User: What surface does this minibinder cover on its target, the O-acetyl-ADP-ribose deacetylase from Ignavibacteria?

The target sequence, possibly one domain of the protein, is: MLQTNINNSIIKIIIDDLTNLETEAIVFYAQSDLKLGSGFGNAIAIRGGASIQDELNTFNPISVTEAVITGAGDLKAGYIVHAVGPRFQEPKSDKKLAKTMHSVLKLADEKGIKRIAFPPMGTGFYGIPLDTSAQIMLNAISDYLSNKNNFSEVLICTMDNREYSAFEKNWLVKEKV

The starting binder is: KIVRIELDMEGLSKSEAVDEIREKFLDMLKEHGVDVMSEEGQEILMALKKKFDEAMEKEEDILIFEYEVEN

Here is the predicted structure of the unmutated complex.
């Protein structure tokens, strides 16, 4: 587990199941229509229960780079930040992911959330390479935490060693800046 | 026509499995003339992602996906 301080905030990289974390908020990489699906193929809908989609239904669809907050239903977290990042092969995906990261951090901070956990954003099916996601996420978090904010802890929660190693590699580069 | 895609999980981490199945889905779309950047292609890819996520929750050694392609 890697961790360091940026001002009064701790940033950590861990390997764990994001949907089982005991933190204030977890981030979910959402679609613009804010549909979680039928509840069979989405861990949040299955483990968190119907209340999350019910709350999402109160919002209009949102644009790429935007986010909304719901409660977390039966999950251990208190909130879910549903962030709509770039789709697979979306033009200017790097810039849009960076803007998405800022939108999430600003929204959570304004909500008074002090502990937040991110998955690797835009990777996997969405196609942004792990190294690129790691660079963008670490830069966005470092920049936000370098300014006045209320976060005590920002976690990056990876699913396996391959993902963890991508963030670890880019972490060492960031520390030397 | 029904297209069958298989993924053997042996020796794959979870993140590797995601990347490998994504490439198999993209190859299938390309083979059947579906532009992945179109709205139709994006919808199909996300539908396949949902099937993959469900299969991963079952923790099976071999994941099997069938998809009907219009011909």
């Amino acid at each position: 587990m890697l961790q360091t301080n940026i001002n009064n905030s701790i940033i950590k990289i861990i390997i764990d199941d994001l949907t089982n974390l005991e933190t204030e908020a977890i981030v979910f990489y959402a679609q613009s229509d804010l549909k979680l699906g039928s509840g069979f193929g989405n861990a949040i809908a299955i483990r968190g229960g119907a209340s999350i989609q019910d709350e999402l239904n109160t919002f209009n669809p949102i644009s790429v780079t935007e986010a909304v907050i719901t409660g977390a239903g039966d999950l251990k977290a208190g909130y879910i930040v549903h962030a709509v990042g770039p789709r697979f092969q979306e033009p200017k995906s790097d810039k849009k992911l960076a803007k998405t990261m800022h939108s999430v951090l600003k929204l959570a901070d304004e909500k008074g959330i002090k502990r937040i956990a991110f998955p690797p954003m835009g990777t996997g099916f969405y196609g942004i390479p792990l190294d690129t996601s790691a660079q963008i996420m670490l830069n966005a978090i470092s920049d936000y935490l370098s300014n006045k904010n209320n976060f005590s802890e920002v976690l990056i929660c990876t699913m396996d060693n391959r993902e963890y190693s991508a963030f670890e590699k880019n972490w060492l580069v960031k520390e030397k800046v | 026509k029904i297209v069958r895609i298989e993924l053997d999980m042996e020796g794959l981490s979870k993140s590797e499995a995601v990347d490998e199945i994504r490439e198999k889905f993209l190859d299938m779309l390309k083979e059947h003339g579906v532009d992945v950047m179109s709205e139709e292609g994006q919808e199909i890819l996300m539908a396949l992602k949902k099937k993959f996520d469900e299969a991963m929750e079952k923790e099976e050694d071999i994941l099997i996906f069938e998809y009907e392609v219009e011909n």

Advisor: It covers a patch made largely of loops, including the target's Phe88, Phe125 and Tyr126, with Asp160 and Arg162 to one side. The binder lays two helices and the loop between them across this surface. All structures and binding changes here are computed from a model of the complex, not measured.

User: With the starting binder as the working design, what does V18L do?

Advisor: The binder's Val18, in the first helix, rests against the target's Gly124 and Phe125. Leucine is predicted to weaken binding greatly. The mutant has no reliable placement on the target, so its contacts are unknown. Leucine branches farther from the backbone than valine, and that shape may fit poorly against the loop.

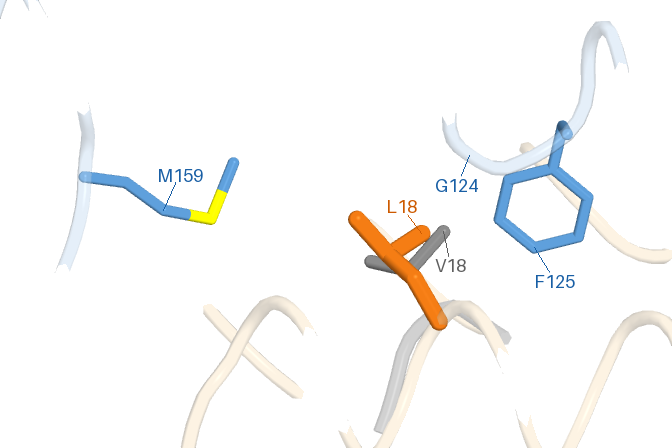
V18L is shown by the target's Gly124, Phe125 and Met159, with the old side chain gray, the new one orange and target residues blue. In every panel, a dashed line is a polar contact in that particular model; the discussion ignores those that don't recur across predictions.

User: What about L45W together with M46Q?

Advisor: Both lie in the binder's second helix, where Leu45 touches the target's Phe88 and Phe125, and Met46 its Gln31 and Tyr126. This mutant is predicted to bind far worse, and how it would sit is uncertain. Tryptophan may be too bulky, or glutamine too polar to replace methionine, but the pair cannot tell us which.

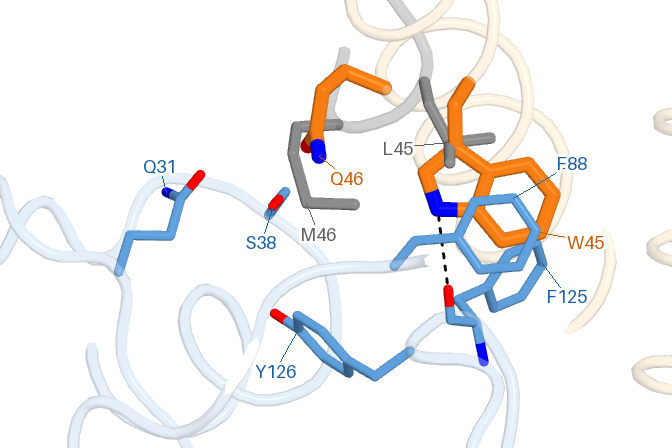
L45W and M46Q are shown with the target's Gln31, Ser38, Phe88, Phe125 and Tyr126.

User: How does R22L fare?

Advisor: Arg22, in the binder's first helix, lies against the target's Phe88 and Phe125 and hydrogen bonds to the backbone of Gly124. The mutation is predicted to be very harmful, and no dependable complex emerges. Leucine can cover aromatic rings but has no side-chain hydrogen bond donor, which this spot may need.

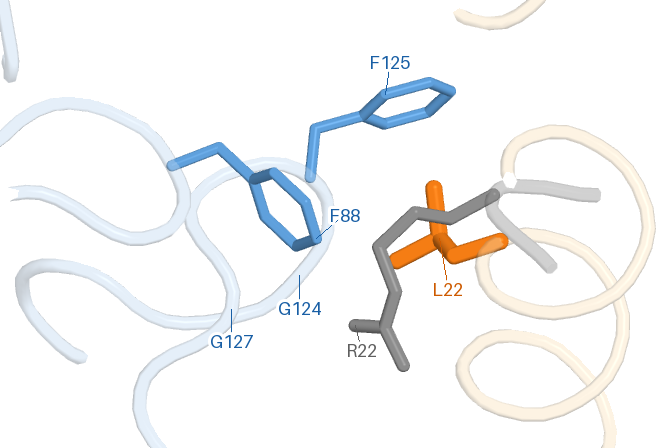
R22L is laid onto the working design's pose, near the target's Phe88, Gly124, Phe125 and Gly127.

User: And V18A with K49L?

Advisor: The binder's Val18 meets the target's Gly124 and Phe125, while Lys49, in the second helix, runs along Phe125 and Tyr126. Together the mutations are predicted to impair binding, with the new contacts unresolved. Alanine may leave a gap, and leucine lacks lysine's reach and charge, so either could be responsible.

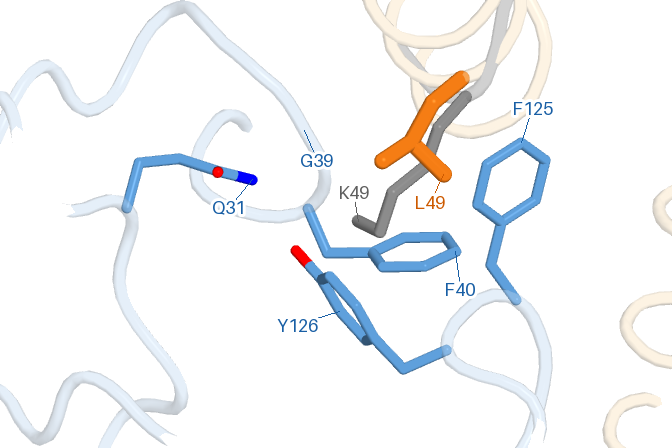
K49L is shown among the target's Gln31, Gly39, Phe40, Phe125 and Tyr126.

User: What happens with L45I and E54Y?

Advisor: The binder's Leu45 sits against the target's Phe88 and Phe125, and Glu54, farther along the same helix, only grazes Phe40. The pair is predicted to diminish binding. Tyr54 settles against the target's Phe40 and Gly41, but Ile45 keeps no consistent contact, and the salt bridge from binder Glu39 to target Arg87 disappears. Perhaps the new contact at the edge cannot make up for lost packing in the middle.

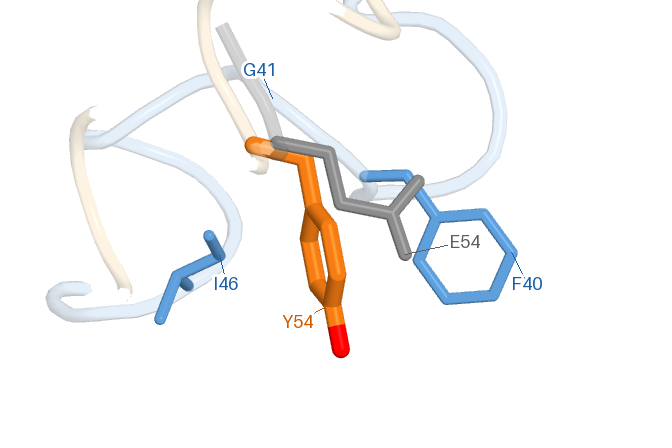
E54Y is shown beside the target's Phe40, Gly41 and Ile46.

User: What is the effect of D53S?

Advisor: Asp53, in the binder's second helix, rests on the target's Gly41. Serine is predicted to weaken binding sharply and leaves the binder without a trustworthy position. That modest contact does not explain so large an effect, though the carboxylate may matter.

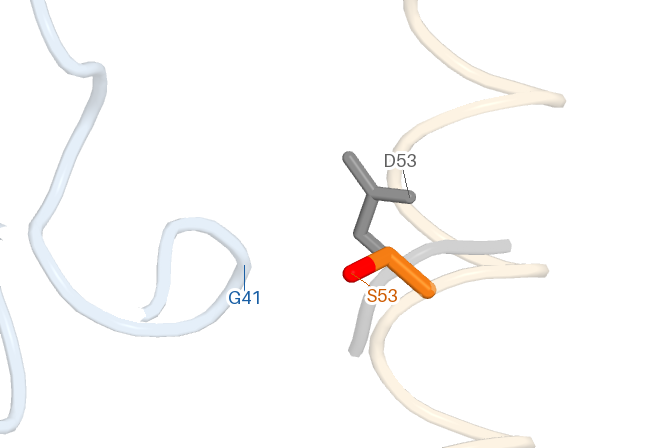
D53S is laid onto the working design's pose, next to the target's Gly41.

User: What about K14M?

Advisor: Lys14, at the start of the binder's first helix, touches the target's Met159 and hydrogen bonds through its backbone to Asp160. Methionine is predicted to be harmless, though no improvement, so it is not kept. Met14 makes no lasting contact, and the binder's Ser13 and Ser15 lose their hydrogen bonds to Asp160. Meanwhile its Phe25, Val36 and Met37 gain contacts with the target's Phe88, Gln89 and Glu90, respectively, which may compensate.

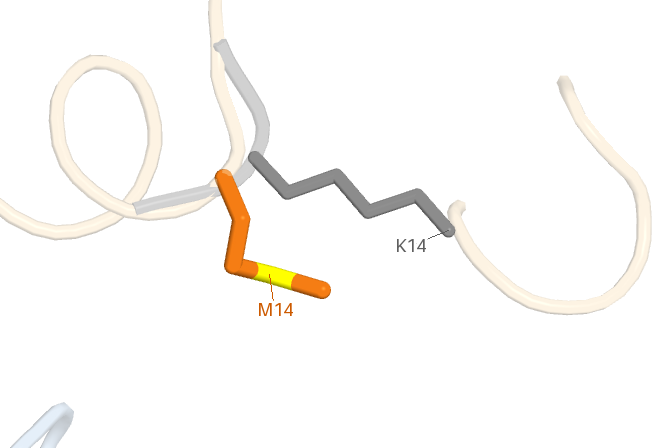
K14M is shown with the old binder laid onto the new pose, and no target residue is close enough to be drawn.

User: How does D53I compare with the working design?

Advisor: Here the binder's aspartate against the target's Gly41 becomes a branched hydrocarbon. The mutant is predicted to bind much worse, with no credible arrangement to inspect. Like serine, isoleucine removes the charge, and extra hydrophobic bulk seems to be no substitute.

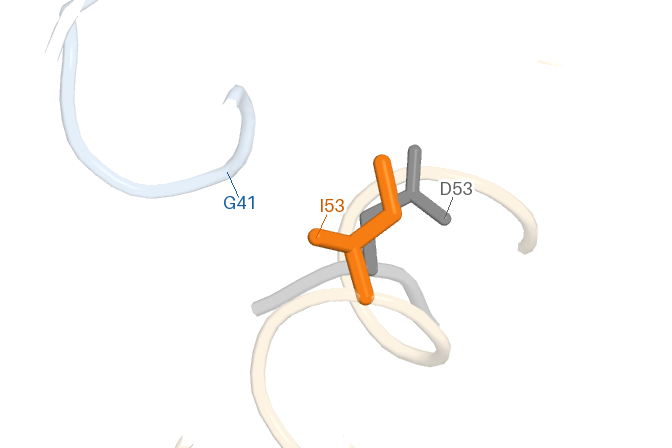
D53I is laid onto the working design's pose, by the target's Gly41.

User: What does M46A do?

Advisor: The binder's Met46 reaches the target's Gln31 and Tyr126. Shortening it to alanine is predicted to be harmful. The resulting geometry is uncertain, but a methyl group probably cannot cover the surface that the long, flexible methionine does.

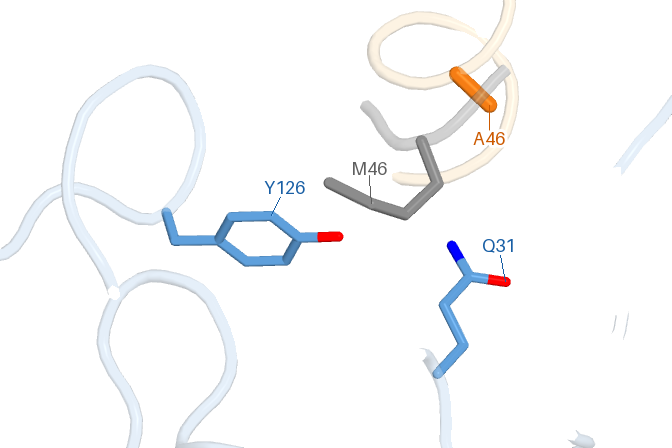
M46A is shown with the target's Gln31 and Tyr126.

User: And D53P?

Advisor: This replaces the binder's Asp53, next to the target's Gly41, with proline. It is predicted to impair binding, and again the complex is poorly defined. Proline can distort a helix, but serine and isoleucine also fail here, so the missing carboxylate is the likelier common cause.

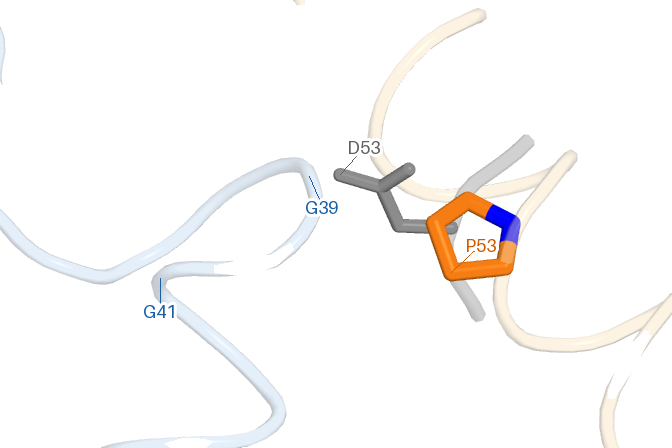
D53P is shown near the target's Gly39 and Gly41.

User: What comes of L26F with E54T?

Advisor: Leu26, in the binder's first helix, leans on the target's Phe88, and Glu54 just brushes Phe40. The pair is predicted to leave binding about the same and is not kept. Phe26 still meets Phe88, while Thr54 has no regular partner. The binder's Val36 and Met37 pick up the target's Gln89 and Glu90, and its Asp53 hydrogen bonds to the Gly39 backbone. However, binder Glu39 loses its salt bridge to Arg87, and Met46 leaves Tyr126. These shifts may cancel out.

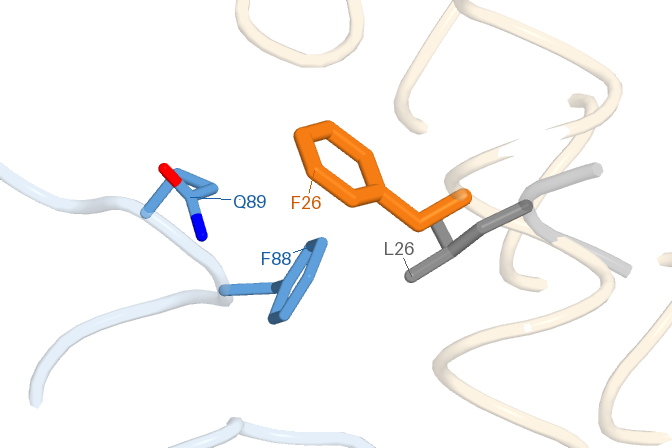
L26F is shown beside the target's Phe88 and Gln89.

User: What about R22D?

Advisor: The binder's Arg22 spans the target's Phe88 and Phe125 and donates a hydrogen bond to the Gly124 backbone. Aspartate is predicted to diminish binding severely, and the mutant cannot be placed with confidence. A short, negative side chain is probably a poor match for aromatic rings and, like leucine, cannot donate that bond.

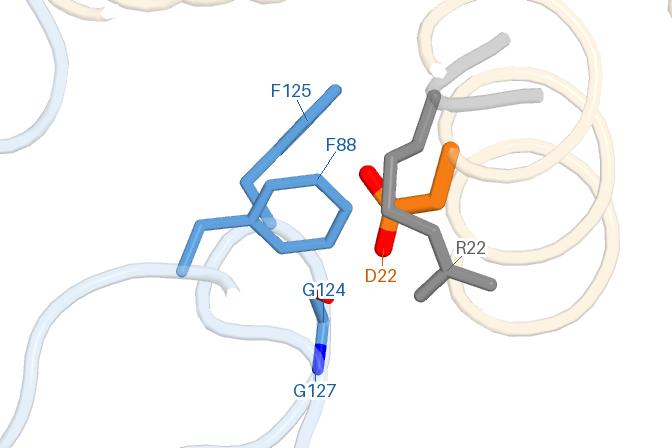
R22D is laid onto the working design's pose, among the target's Phe88, Gly124, Phe125 and Gly127.

User: How does L45Y turn out?

Advisor: The binder's Leu45 contacts the target's Phe88 and Phe125. Tyrosine is predicted to make little difference to binding, so the working design stands. Tyr45 keeps both contacts and adds a hydrogen bond to the Phe125 backbone, while the binder's Arg22 loses touch with Phe88. A single ring appears to fit, with the gain perhaps offset by that loss.

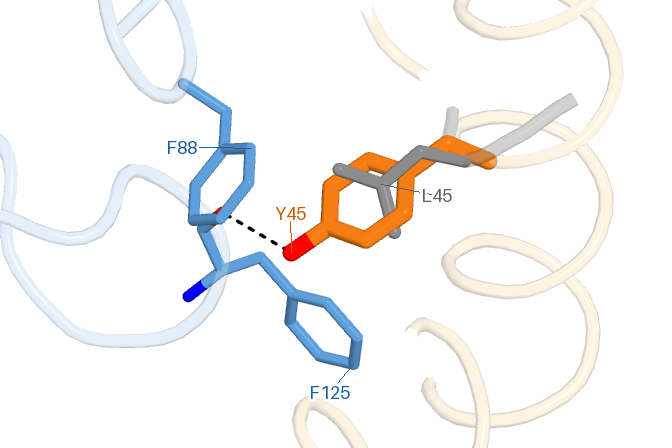
L45Y is shown with the target's Phe88 and Phe125.

User: What does K50D do?

Advisor: Lys50, in the binder's second helix, has no persistent contact with the target. Reversing its charge is predicted to improve binding, and this mutant becomes the working design. Asp50 lightly touches the target's Gly37, Ser38 and Gly41. The binder's Leu48 gains contact with Phe125, while its Arg22 and Phe25 lose theirs, and the Glu39 salt bridge to target Arg87 goes. The contacts give no clear explanation, although a short carboxylate may suit the serine and exposed backbone of this loop.

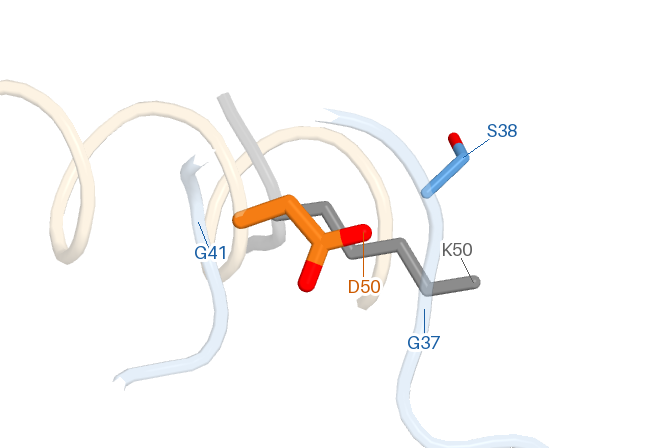
K50D is shown near the target's Gly37, Ser38 and Gly41.

User: What happens when V18I and L45F are added?

Advisor: In the working design, the binder's Val18 touches the target's Gly124 and Phe125, and Leu45 touches only Phe88. The combination is predicted to strengthen binding, and both mutations are carried forward. Ile18 keeps valine's contacts, while Phe45 reaches Phe88, Phe125 and Tyr126. The binder's Arg22 regains Phe125, Phe25 meets Phe88 and Leu26 meets Gln89, as Ser13 and Lys14 lose contacts with the target's Asp160 and Met159.

Unlike leucine or alanine, isoleucine preserves valine's branching near the backbone. Phenylalanine may fill the aromatic cluster without tryptophan's bulk or tyrosine's hydroxyl. Neither mutation can be credited alone.

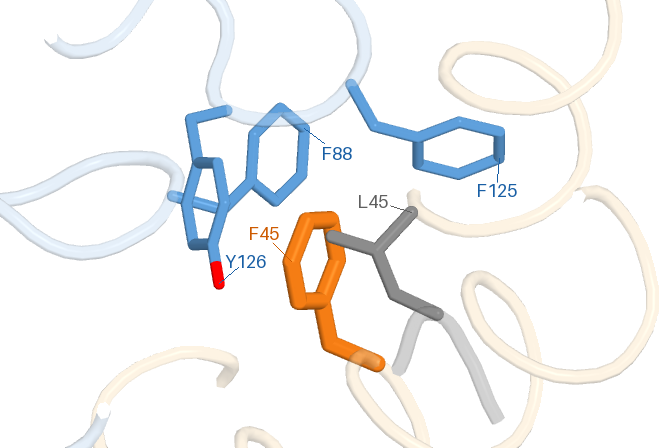
L45F is shown among the target's Phe88, Phe125 and Tyr126.

User: And R22H?

Advisor: The binder's Arg22 now lies against the target's Phe88 and Phe125, with its hydrogen bond to the Gly124 backbone. Histidine is predicted to boost binding and joins the working design. His22 touches both rings and hydrogen bonds to the backbone of Phe125 instead. Like arginine, and unlike leucine or aspartate, it offers a flat group that can donate a hydrogen bond, and its compact shape may fit more snugly.

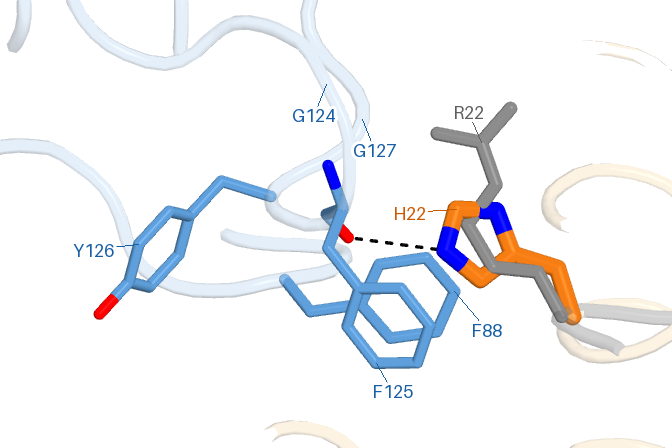
R22H is shown with the target's Phe88, Gly124, Phe125, Tyr126 and Gly127.

User: What about S15D with M37N?

Advisor: The binder's Ser15, in the first helix, has no stable contact at this stage, while Met37, in the connecting loop, lies along the target's Gln89, Glu90 and Pro91. This mutant is predicted to bind far worse and is set aside. Asp15 forms a salt bridge with the target's Arg162, but Asn37 only skims methionine's former partners. The binder's Val36 also loses Gln89, and its Asp53 loses the packing and hydrogen bond it had acquired with the target's Ser38. Lost packing plausibly outweighs an exposed salt bridge, though the two mutations are not separated.

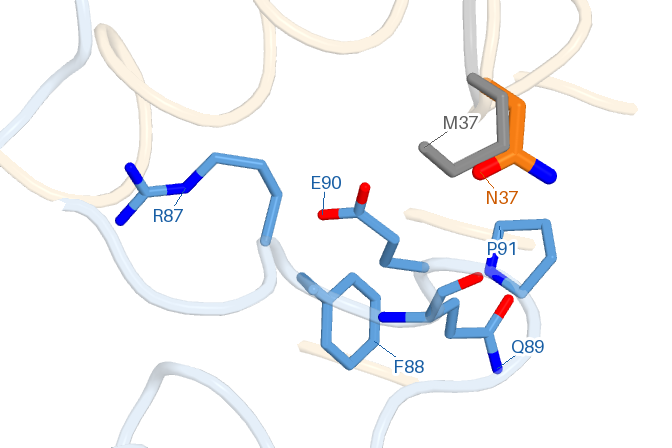
M37N is shown beside the target's Arg87, Phe88, Gln89, Glu90 and Pro91.

User: Which design is best overall?

Advisor: The one carrying V18I, R22H, L45F and K50D. It is predicted to bind far better than the starting binder, with a confidently modelled interface.

Its sequence is: KIVRIELDMEGLSKSEAIDEIHEKFLDMLKEHGVDVMSEEGQEIFMALKDKFDEAMEKEEDILIFEYEVEN

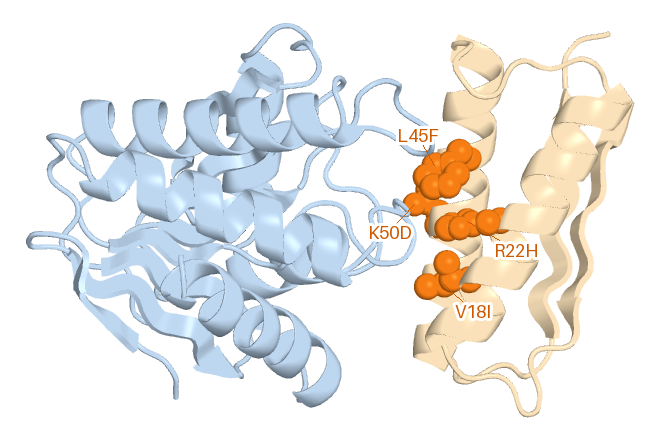
The whole final complex is shown with the target pale blue, the binder pale orange and the side chains that differ from the start as orange spheres.

User: So what does this target want from a binder?

Advisor: The predictions favor close packing around the target's Phe88, Phe125 and Tyr126. On the binder, that means isoleucine or valine at 18, a flat hydrogen bond donor such as histidine at 22, and phenylalanine at 45, the last supported only alongside Ile18. The binder's Ile21, Phe25, Leu26, Leu48, Lys49 and Phe52 complete this cover.

Around that core, they favor long, nonpolar side chains at binder positions 37 and 46, and aspartates at 50 and 53, both of which end up hydrogen bonded to the target's Ser38. The binder's Gln42 adds a hydrogen bond to the Phe88 backbone, whereas contacts with the target's Asp160 and Arg162 appear dispensable.

They disfavor leucine at 18, leucine or aspartate at 22, alanine at 46, and serine, isoleucine or proline at 53. Paired mutations also suggest avoiding tryptophan or isoleucine at 45, and giving up central packing for a new contact at the edge.